# Redesigning a nanobody against an S18-alanine N-acetyltransferase

The starting design is a 112-residue nanobody that sits with all three complementarity-determining regions (CDRs) against its target, ribosomal protein S18-alanine N-acetyltransferase from an Anaerolineales bacterium. Structures and binding effects alike are computed, not measured, and reflect how a predictive model judges each interface.

Target sequence: MPLIPPPYFIRAMQLSDLPEVMQNEAAAYATPWVEEGYRQELTQNKQAHYFVIGRHGSIRDELIGHAGYWLIYDEGHISTIAIHPNWQNRGLGRLLLWHNLDAIRQHPVTLITLEVRESNGYAQRLYQRFGFEIVGRRKRYYQDNGEDALIMSLDPQDEAFDRRMAEQWAELGEML

Starting design: EVQLVESGGGLVQAGGSLRLSCVASGITSESPHQAWYRQPPGNERDWVATIYDDRTFYADSVKGRFTVSRDNAKNTLYLQMNSLEPEDTATYYCWDMGRRIWGQGTLVTVSS

Here is the predicted structure of the unmutated complex.
Amino acid sequence: MPLIPPPYFIRAMQLSDLPEVMQNEAAAYATPWVEEGYRQELTQNKQAHYFVIGRHGSIRDELIGHAGYWLIYDEGHISTIAIHPNWQNRGLGRLLLWHNLDAIRQHPVTLITLEVRESNGYAQRLYQRFGFEIVGRRKRYYQDNGEDALIMSLDPQDEAFDRRMAEQWAELGEML
Amino acid sequence: EVQLVESGGGLVQAGGSLRLSCVASGITSESPHQAWYRQPPGNERDWVATIYDDRTFYADSVKGRFTVSRDNAKNTLYLQMNSLEPEDTATYYCWDMGRRIWGQGTLVTVSS
């Protein structure tokens, strides 16, 4: 497993992380979850896997984002990926996505999927770097403004996928 | 605002059947990722069944007896429960996984 570049770390989300996770959730999403939702996902949903990205500090570590996926038979579904706005545009979203995909590909999956806002061109371009393609649409999926979701997917068994993962990792190593 | 409302609970004899419904209001799109959970009296909430697009998964304790299904035109999730046993007694909740919203629950009591 490649090492996460210092001073950053990624690890499994714990119940004790929820106060900071909820702060990041509220900052990153127009319709943030309530804490009980994450609590149920962490304690009851065996298909769900969540992790946090943080930065080591001299006194205490700081959580700067979180991500998760569901493992549904032979499909990995990216359920959330968020970087606190103060930390965006630094390659950390790409690092977090890379880790999410690396975790999913450790399982015998044949498809990785996600939903993304139609208006979020930045996220769409980020996903395309890893080989995601738009395959569908969910009309008026987002409840805050009635915006459509685009459905994006990739085939993790495609020979090009591992090459793209290696390329993105090399670029991340130079950026961070 | 999206709300999930469960219905169809009640008292039933062991060996009987019930069909639960979960109607979503305030939405105009598909809810492709949905699940049923249950909370037995005095216990924590347990996973029962998931529907993800057109694929279904079940807890071992309900396999072969319960069937989850969905009618997207009605924004309604269903749980068909057959061969009910007293240990199926619980409040049943629906869960929209993608939107992370719970319903308020419907009580199922299975008498022996």

Numbering is sequential along each chain and follows no antibody scheme. In CDR1, T28 and S29 hydrogen-bond to target R140, while P32 rests against target R138 and Y141. CDR2 meets mixed charges: D53 pairs with target R138, and R55 with target D74 and E75. In CDR3, W95, M97 and R100 lie against target E41, W70 and W33, respectively. Each candidate is built from, and compared with, the best design so far, called the incumbent.

## 1. Y52K/F57Y

The Y52K/F57Y candidate is predicted to perform like the incumbent. In CDR2, Y52 hydrogen-bonds to target E75, H77 and T113. Lysine trades these bonds for a salt bridge to target E75, but sits near the positive target R138. Y57 keeps the phenylalanine's contacts with target I72 and Y73 and adds a hydrogen bond to target E75. Gains and losses may cancel, and the starting design stays.

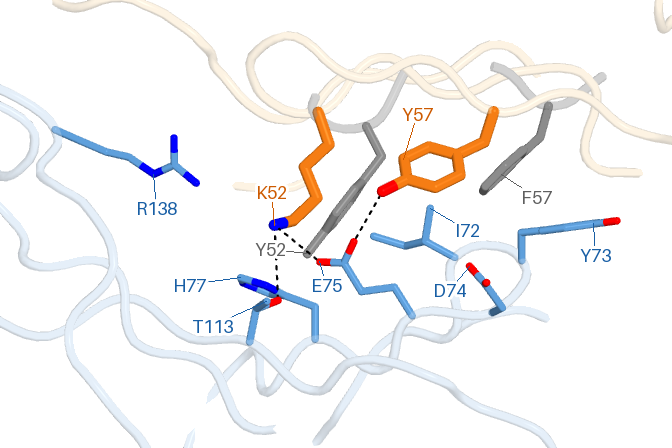
Y52K/F57Y near target I72, Y73, E75, H77 and R138, with old side chains gray, new ones orange and target residues blue. Here and below, any dashes link polar atoms that lie close in one sampled model; the description keeps to bonds found in a majority of the models.

## 2. P32N/F57R

The P32N/F57R form is expected to grip the target about as tightly as the incumbent. N32 gives up the proline's contact with target Y141 and hydrogen-bonds to target E115. R57 still lies along target I72 and Y73, and adds salt bridges to target D74 and E75. The new polar contacts bring no net gain, so neither mutation is kept.

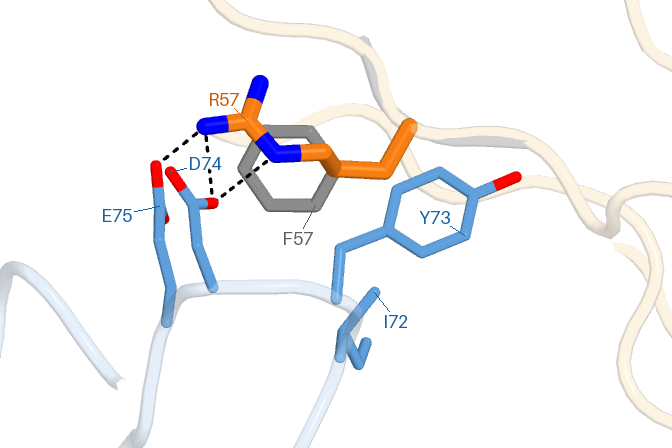
F57R beside target I72, Y73, D74 and E75, with the old binder laid onto the new pose.

## 3. Y52E/R99F

With Y52E/R99F in place, predicted engagement of the target improves. In CDR3, R99 hydrogen-bonds to the backbone of target Y141, whereas F99 lays its ring against target Q143. E52 loses the tyrosine's contacts and approaches the like-charged target E75, which looks unfavorable. Elsewhere, binder H33 gains a hydrogen bond to target R138, and binder D46 a salt bridge to target K46. Neither mutation can be credited alone, and both pass into the new incumbent.

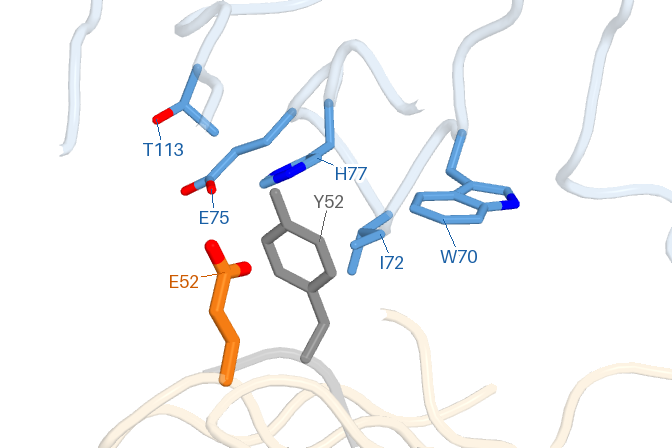
Y52E among target W70, I72, E75, H77 and T113.

## 4. G26D/F57L

Predicted affinity decreases following G26D/F57L. In the incumbent, the backbone of CDR1 residue G26 hydrogen-bonds to target Q143, and F57 covers target I72 and Y73. Aspartate may restrict the loop, and leucine offers less surface, but the candidate cannot be placed reliably enough to check either idea. It is set aside.

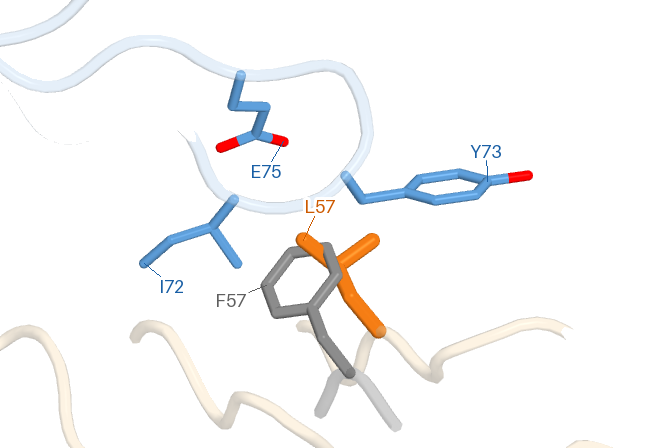
F57L near target I72, Y73 and E75.

## 5. P32L/F99N

P32L/F99N leaves the nanobody a far weaker binder in the prediction. It replaces both the rigid proline against target R138 and Y141 and the aromatic ring against target Q143. Either loss could matter, but the modelled position is too uncertain to reveal new contacts. The incumbent stands.

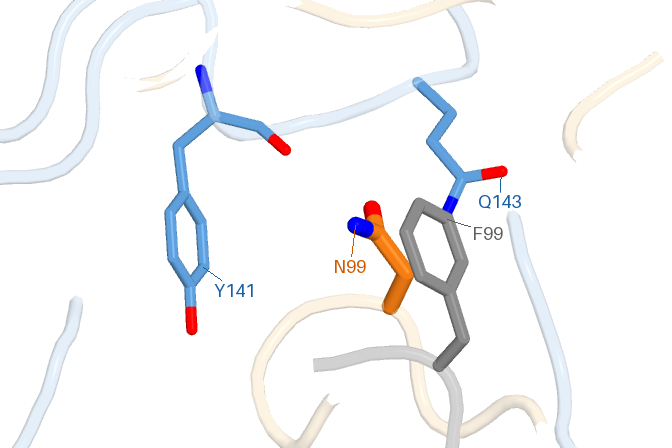
F99N near target Y141 and Q143.

## 6. E52R/R100K

For this binder, E52R/R100K is predicted to hinder binding severely. R100 forms a salt bridge with target E25, leans on target W33 and hydrogen-bonds to the backbone of target S79, a combination lysine may not reproduce. R52 ought to relieve repulsion from target E75, although it is bulkier than glutamate. No dependable complex emerges to explain the loss, and both mutations are dropped.

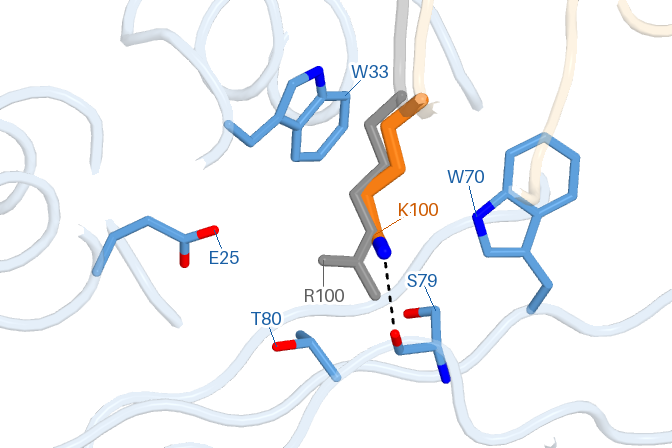
R100K among target E25, W33, W70, S79 and T80.

## 7. I27L

On assessment, I27L is computed to perform much like the incumbent. In CDR1, I27 rests against target Q143, which leucine only grazes, while binder F57 picks up contact with target E75. The exact shape of this aliphatic side chain seems to matter little, and isoleucine stays.

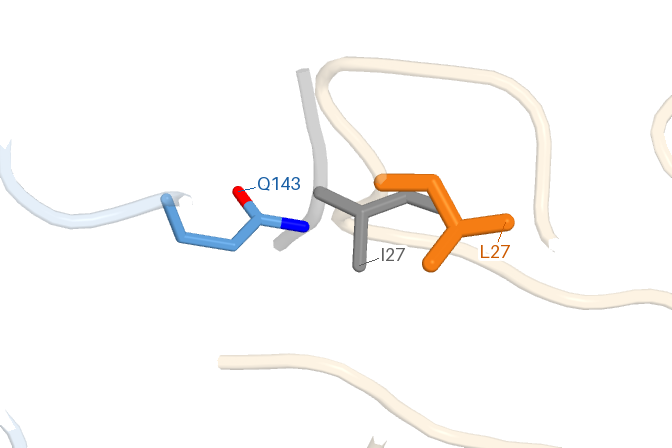
I27L beside target Q143.

## 8. G98R

The G98R form is predicted to grip the target more tightly. Glycine at this CDR3 position scarcely reaches target Y141, whereas arginine lies against that residue and hydrogen-bonds to its backbone. The gain belongs to this single mutation, probably because a long side chain tipped with hydrogen-bond donors fills unused space. R98 joins the incumbent.

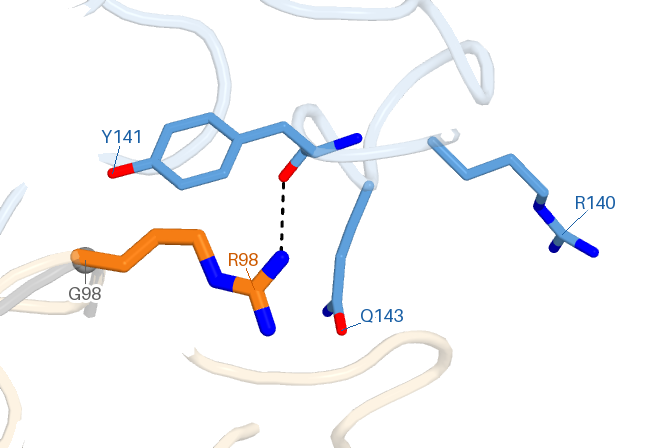
G98R alongside target R140, Y141 and Q143.

## 9. D53M

With D53M in place, modelled engagement is far worse than the incumbent's. D53 in CDR2 forms a salt bridge with target R138, which uncharged methionine cannot make. The candidate has no trustworthy placement, suggesting that this charge pair anchors the binder. Aspartate is retained.

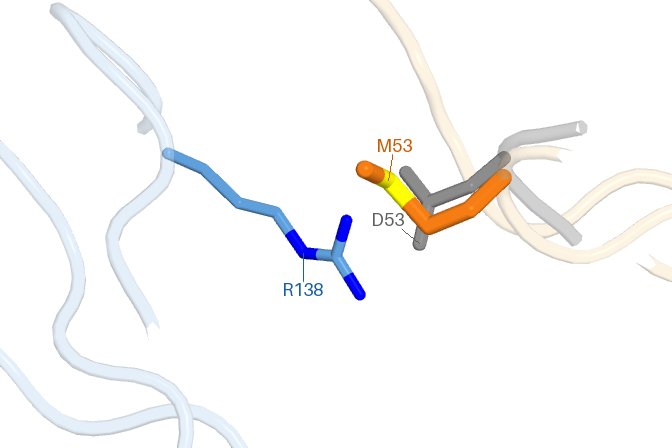
D53M next to target R138.

## 10. S29R/R100N

Computed affinity falls sharply following S29R/R100N. R29 shifts the serine's hydrogen bond from the backbone of target R140 to that of target K139, and brings positive charge close to target R140. N100 still touches target W33 but loses the bonds to target E25 and S79. Repulsion and lost contacts may both contribute, and the pair is discarded.

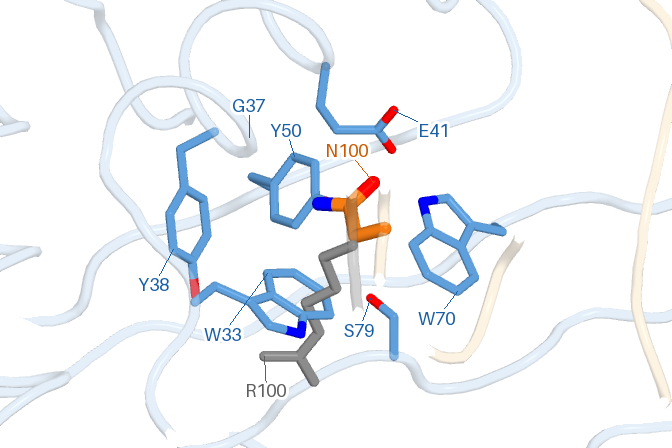
R100N among target W33, E41, W70 and S79.

## 11. E52K/R100K

E52K/R100K is predicted to leave the nanobody about as good a binder. K52 turns repulsion from target E75 into a salt bridge and hydrogen-bonds to target T113. K100 touches target W33 and Y50 but gives up the bonds to target E25 and S79, perhaps offsetting that gain. Candidate 6 also carries K100, yet differs at positions 52 and 98, so its large loss cannot be assigned to lysine alone. The incumbent is unchanged.

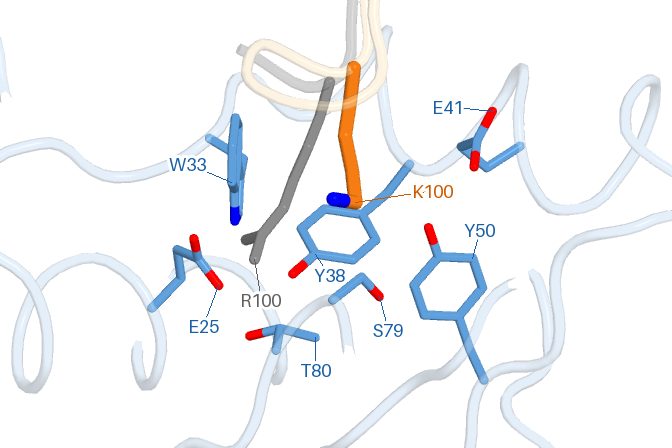
R100K near target E25, W33, Y50 and S79.

## 12. R100V

For this binder, R100V is expected to hinder binding. Valine fits against target W33, G37, E41 and W70, but its short nonpolar side chain cannot bond to target E25 or S79. In CDR1, T28 and S29 also lose contacts with target Q143 and R140, respectively. The new packing apparently fails to cover these losses, and the candidate is set aside.

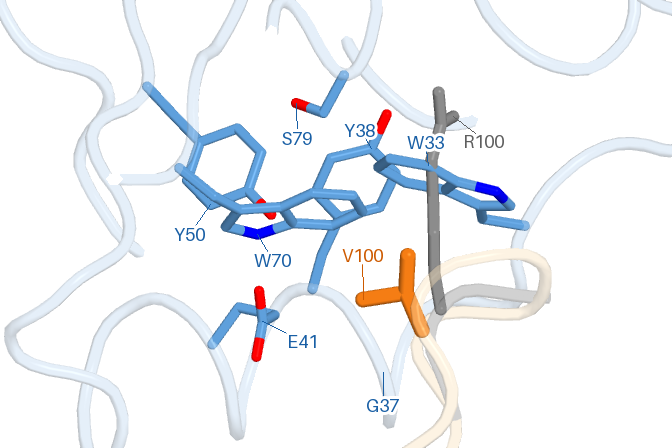
R100V among target W33, G37, E41, W70 and S79.

## 13. F57R/R100V

The F57R/R100V candidate is predicted to outperform the incumbent. Where F57 touches target Y73, R57 lies against target I72 and forms salt bridges with target D74 and E75. V100 again trades polar bonds for packing, and binder E52 gains a salt bridge to target R138.

Only F57R separates this design from candidate 12, so arginine helps in this setting, plausibly by complementing the acidic patch. The neutral result of candidate 2 cautions that other mutations can alter or mask that benefit. Both R57 and V100 are carried forward.

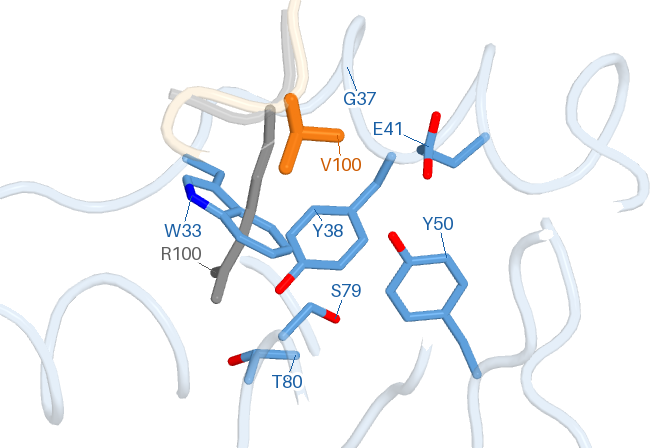
R100V near target W33, G37, E41, S79 and T80.

## 14. S29F/R98L

The S29F/R98L form is modelled as gripping far less tightly. F29 spreads across target R140 through Q143, and L98 still touches target Y141, but neither side chain can keep its predecessor's hydrogen bond to the target backbone. Binder G26 and T28 also lose their bonds to target Q143. Nonpolar contact seems a poor substitute for hydrogen bonding along this loop, and the incumbent holds.

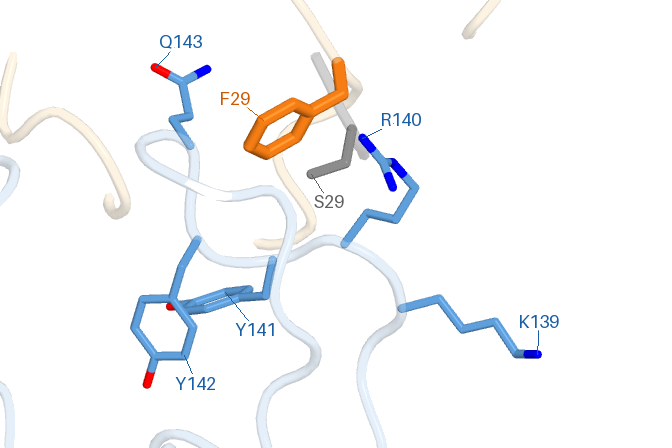
S29F along target K139, R140, Y141, Y142 and Q143.

## 15. R98L/F99R

With R98L/F99R in place, the target is predicted to be engaged less well. L98 again lacks the hydrogen bond to target Y141. R99 abandons the phenylalanine's contact with target Q143 and bonds to the backbone of target P32. Binder T28 and S29 lose contacts with target Q143 and R140 too, suggesting a looser hold on that loop. Neither mutation is kept.

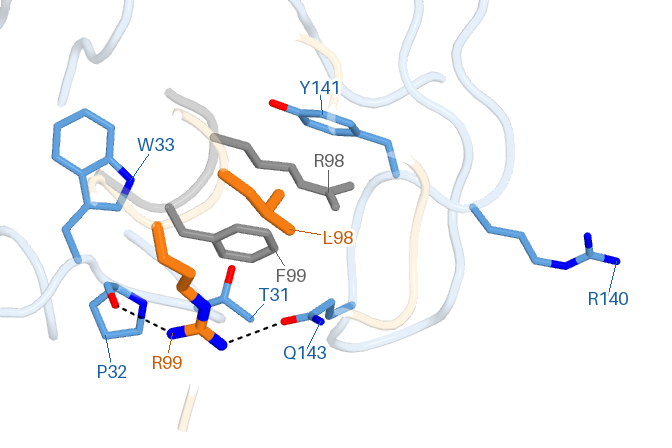
R98L/F99R near target P32, W33, R140, Y141 and Q143.

## 16. P32S

Predicted affinity is roughly maintained following P32S. Serine touches target R138 and Y141 as proline does, although binder T28 and R57 lose some packing. The proline ring therefore appears dispensable, but with no gain from replacing it, binder P32 stays.

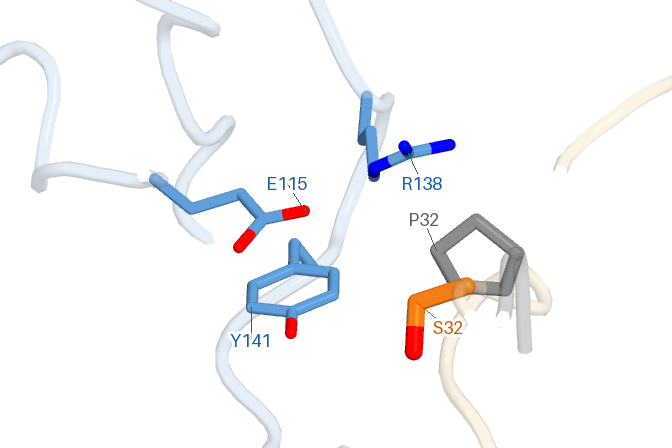
P32S beside target E115, R138 and Y141.

## 17. F99R/V100R

F99R/V100R leaves a far weaker binder by prediction. Both mutations restore starting residues. R100 regains its bond to the backbone of target S79 and adds one to target Y50, without recovering the salt bridge to target E25. R99 hardly reaches target Q143, and binder G26 and T28 lose their hydrogen bonds to that residue. Its release may explain the loss, although the mutations are not separated here. The incumbent remains.

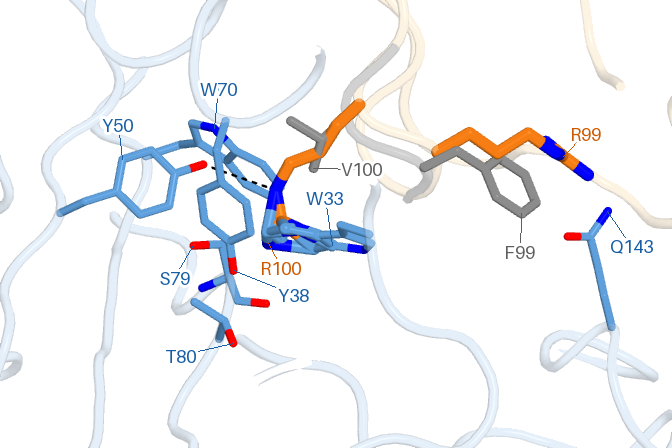
F99R/V100R among target W33, Y50, W70, S79 and Q143.

## The final design and what the target favors

The best design is candidate 13, which carries Y52E/F57R/G98R/R99F/R100V. Its interface is modelled with confidence, and it is predicted to bind far better than the start.

Final design: EVQLVESGGGLVQAGGSLRLSCVASGITSESPHQAWYRQPPGNERDWVATIEDDRTRYADSVKGRFTVSRDNAKNTLYLQMNSLEPEDTATYYCWDMRFVIWGQGTLVTVSS

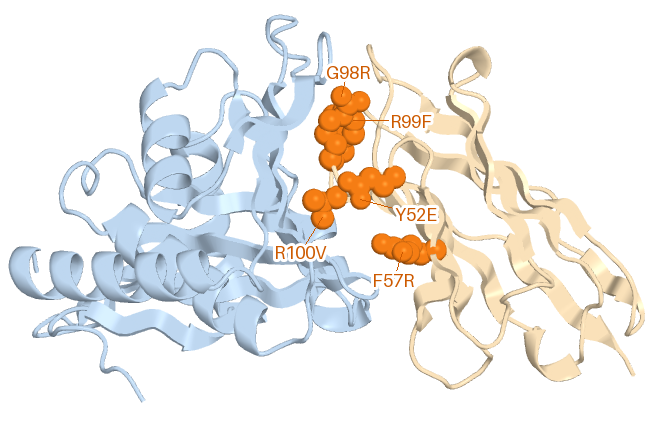
The final complex, with the target pale blue, the binder pale orange and side chains that differ from the start as orange spheres.

The predictions favor a binder that holds the target loop from R140 to Q143 with both CDR1 and CDR3. Binder G26, T28 and S29 supply hydrogen bonds, position 98 suits a long donor such as arginine, and position 99 appears to suit an aromatic ring. Every candidate that replaces S29, R98 or F99 fares worse, though always with a second mutation present.

In CDR2, they favor complementary charges: aspartate at 53 for target R138, and arginine at 57, alongside R55, for the acidic patch at target D74 and E75. Binder W95 and M97 provide nonpolar cover for target W70, although neither is varied. Positions 52 and 100 are less settled. The first lies between opposite target charges, and valine at the second is unfavorable when introduced alone. Position 27 tolerates leucine, and position 32 serine.

The predictions argue against removing the charge at binder position 53. More tentatively, they disfavor placing positive charge beside target R140, or exchanging the side chains that hydrogen-bond to that loop for hydrophobic ones.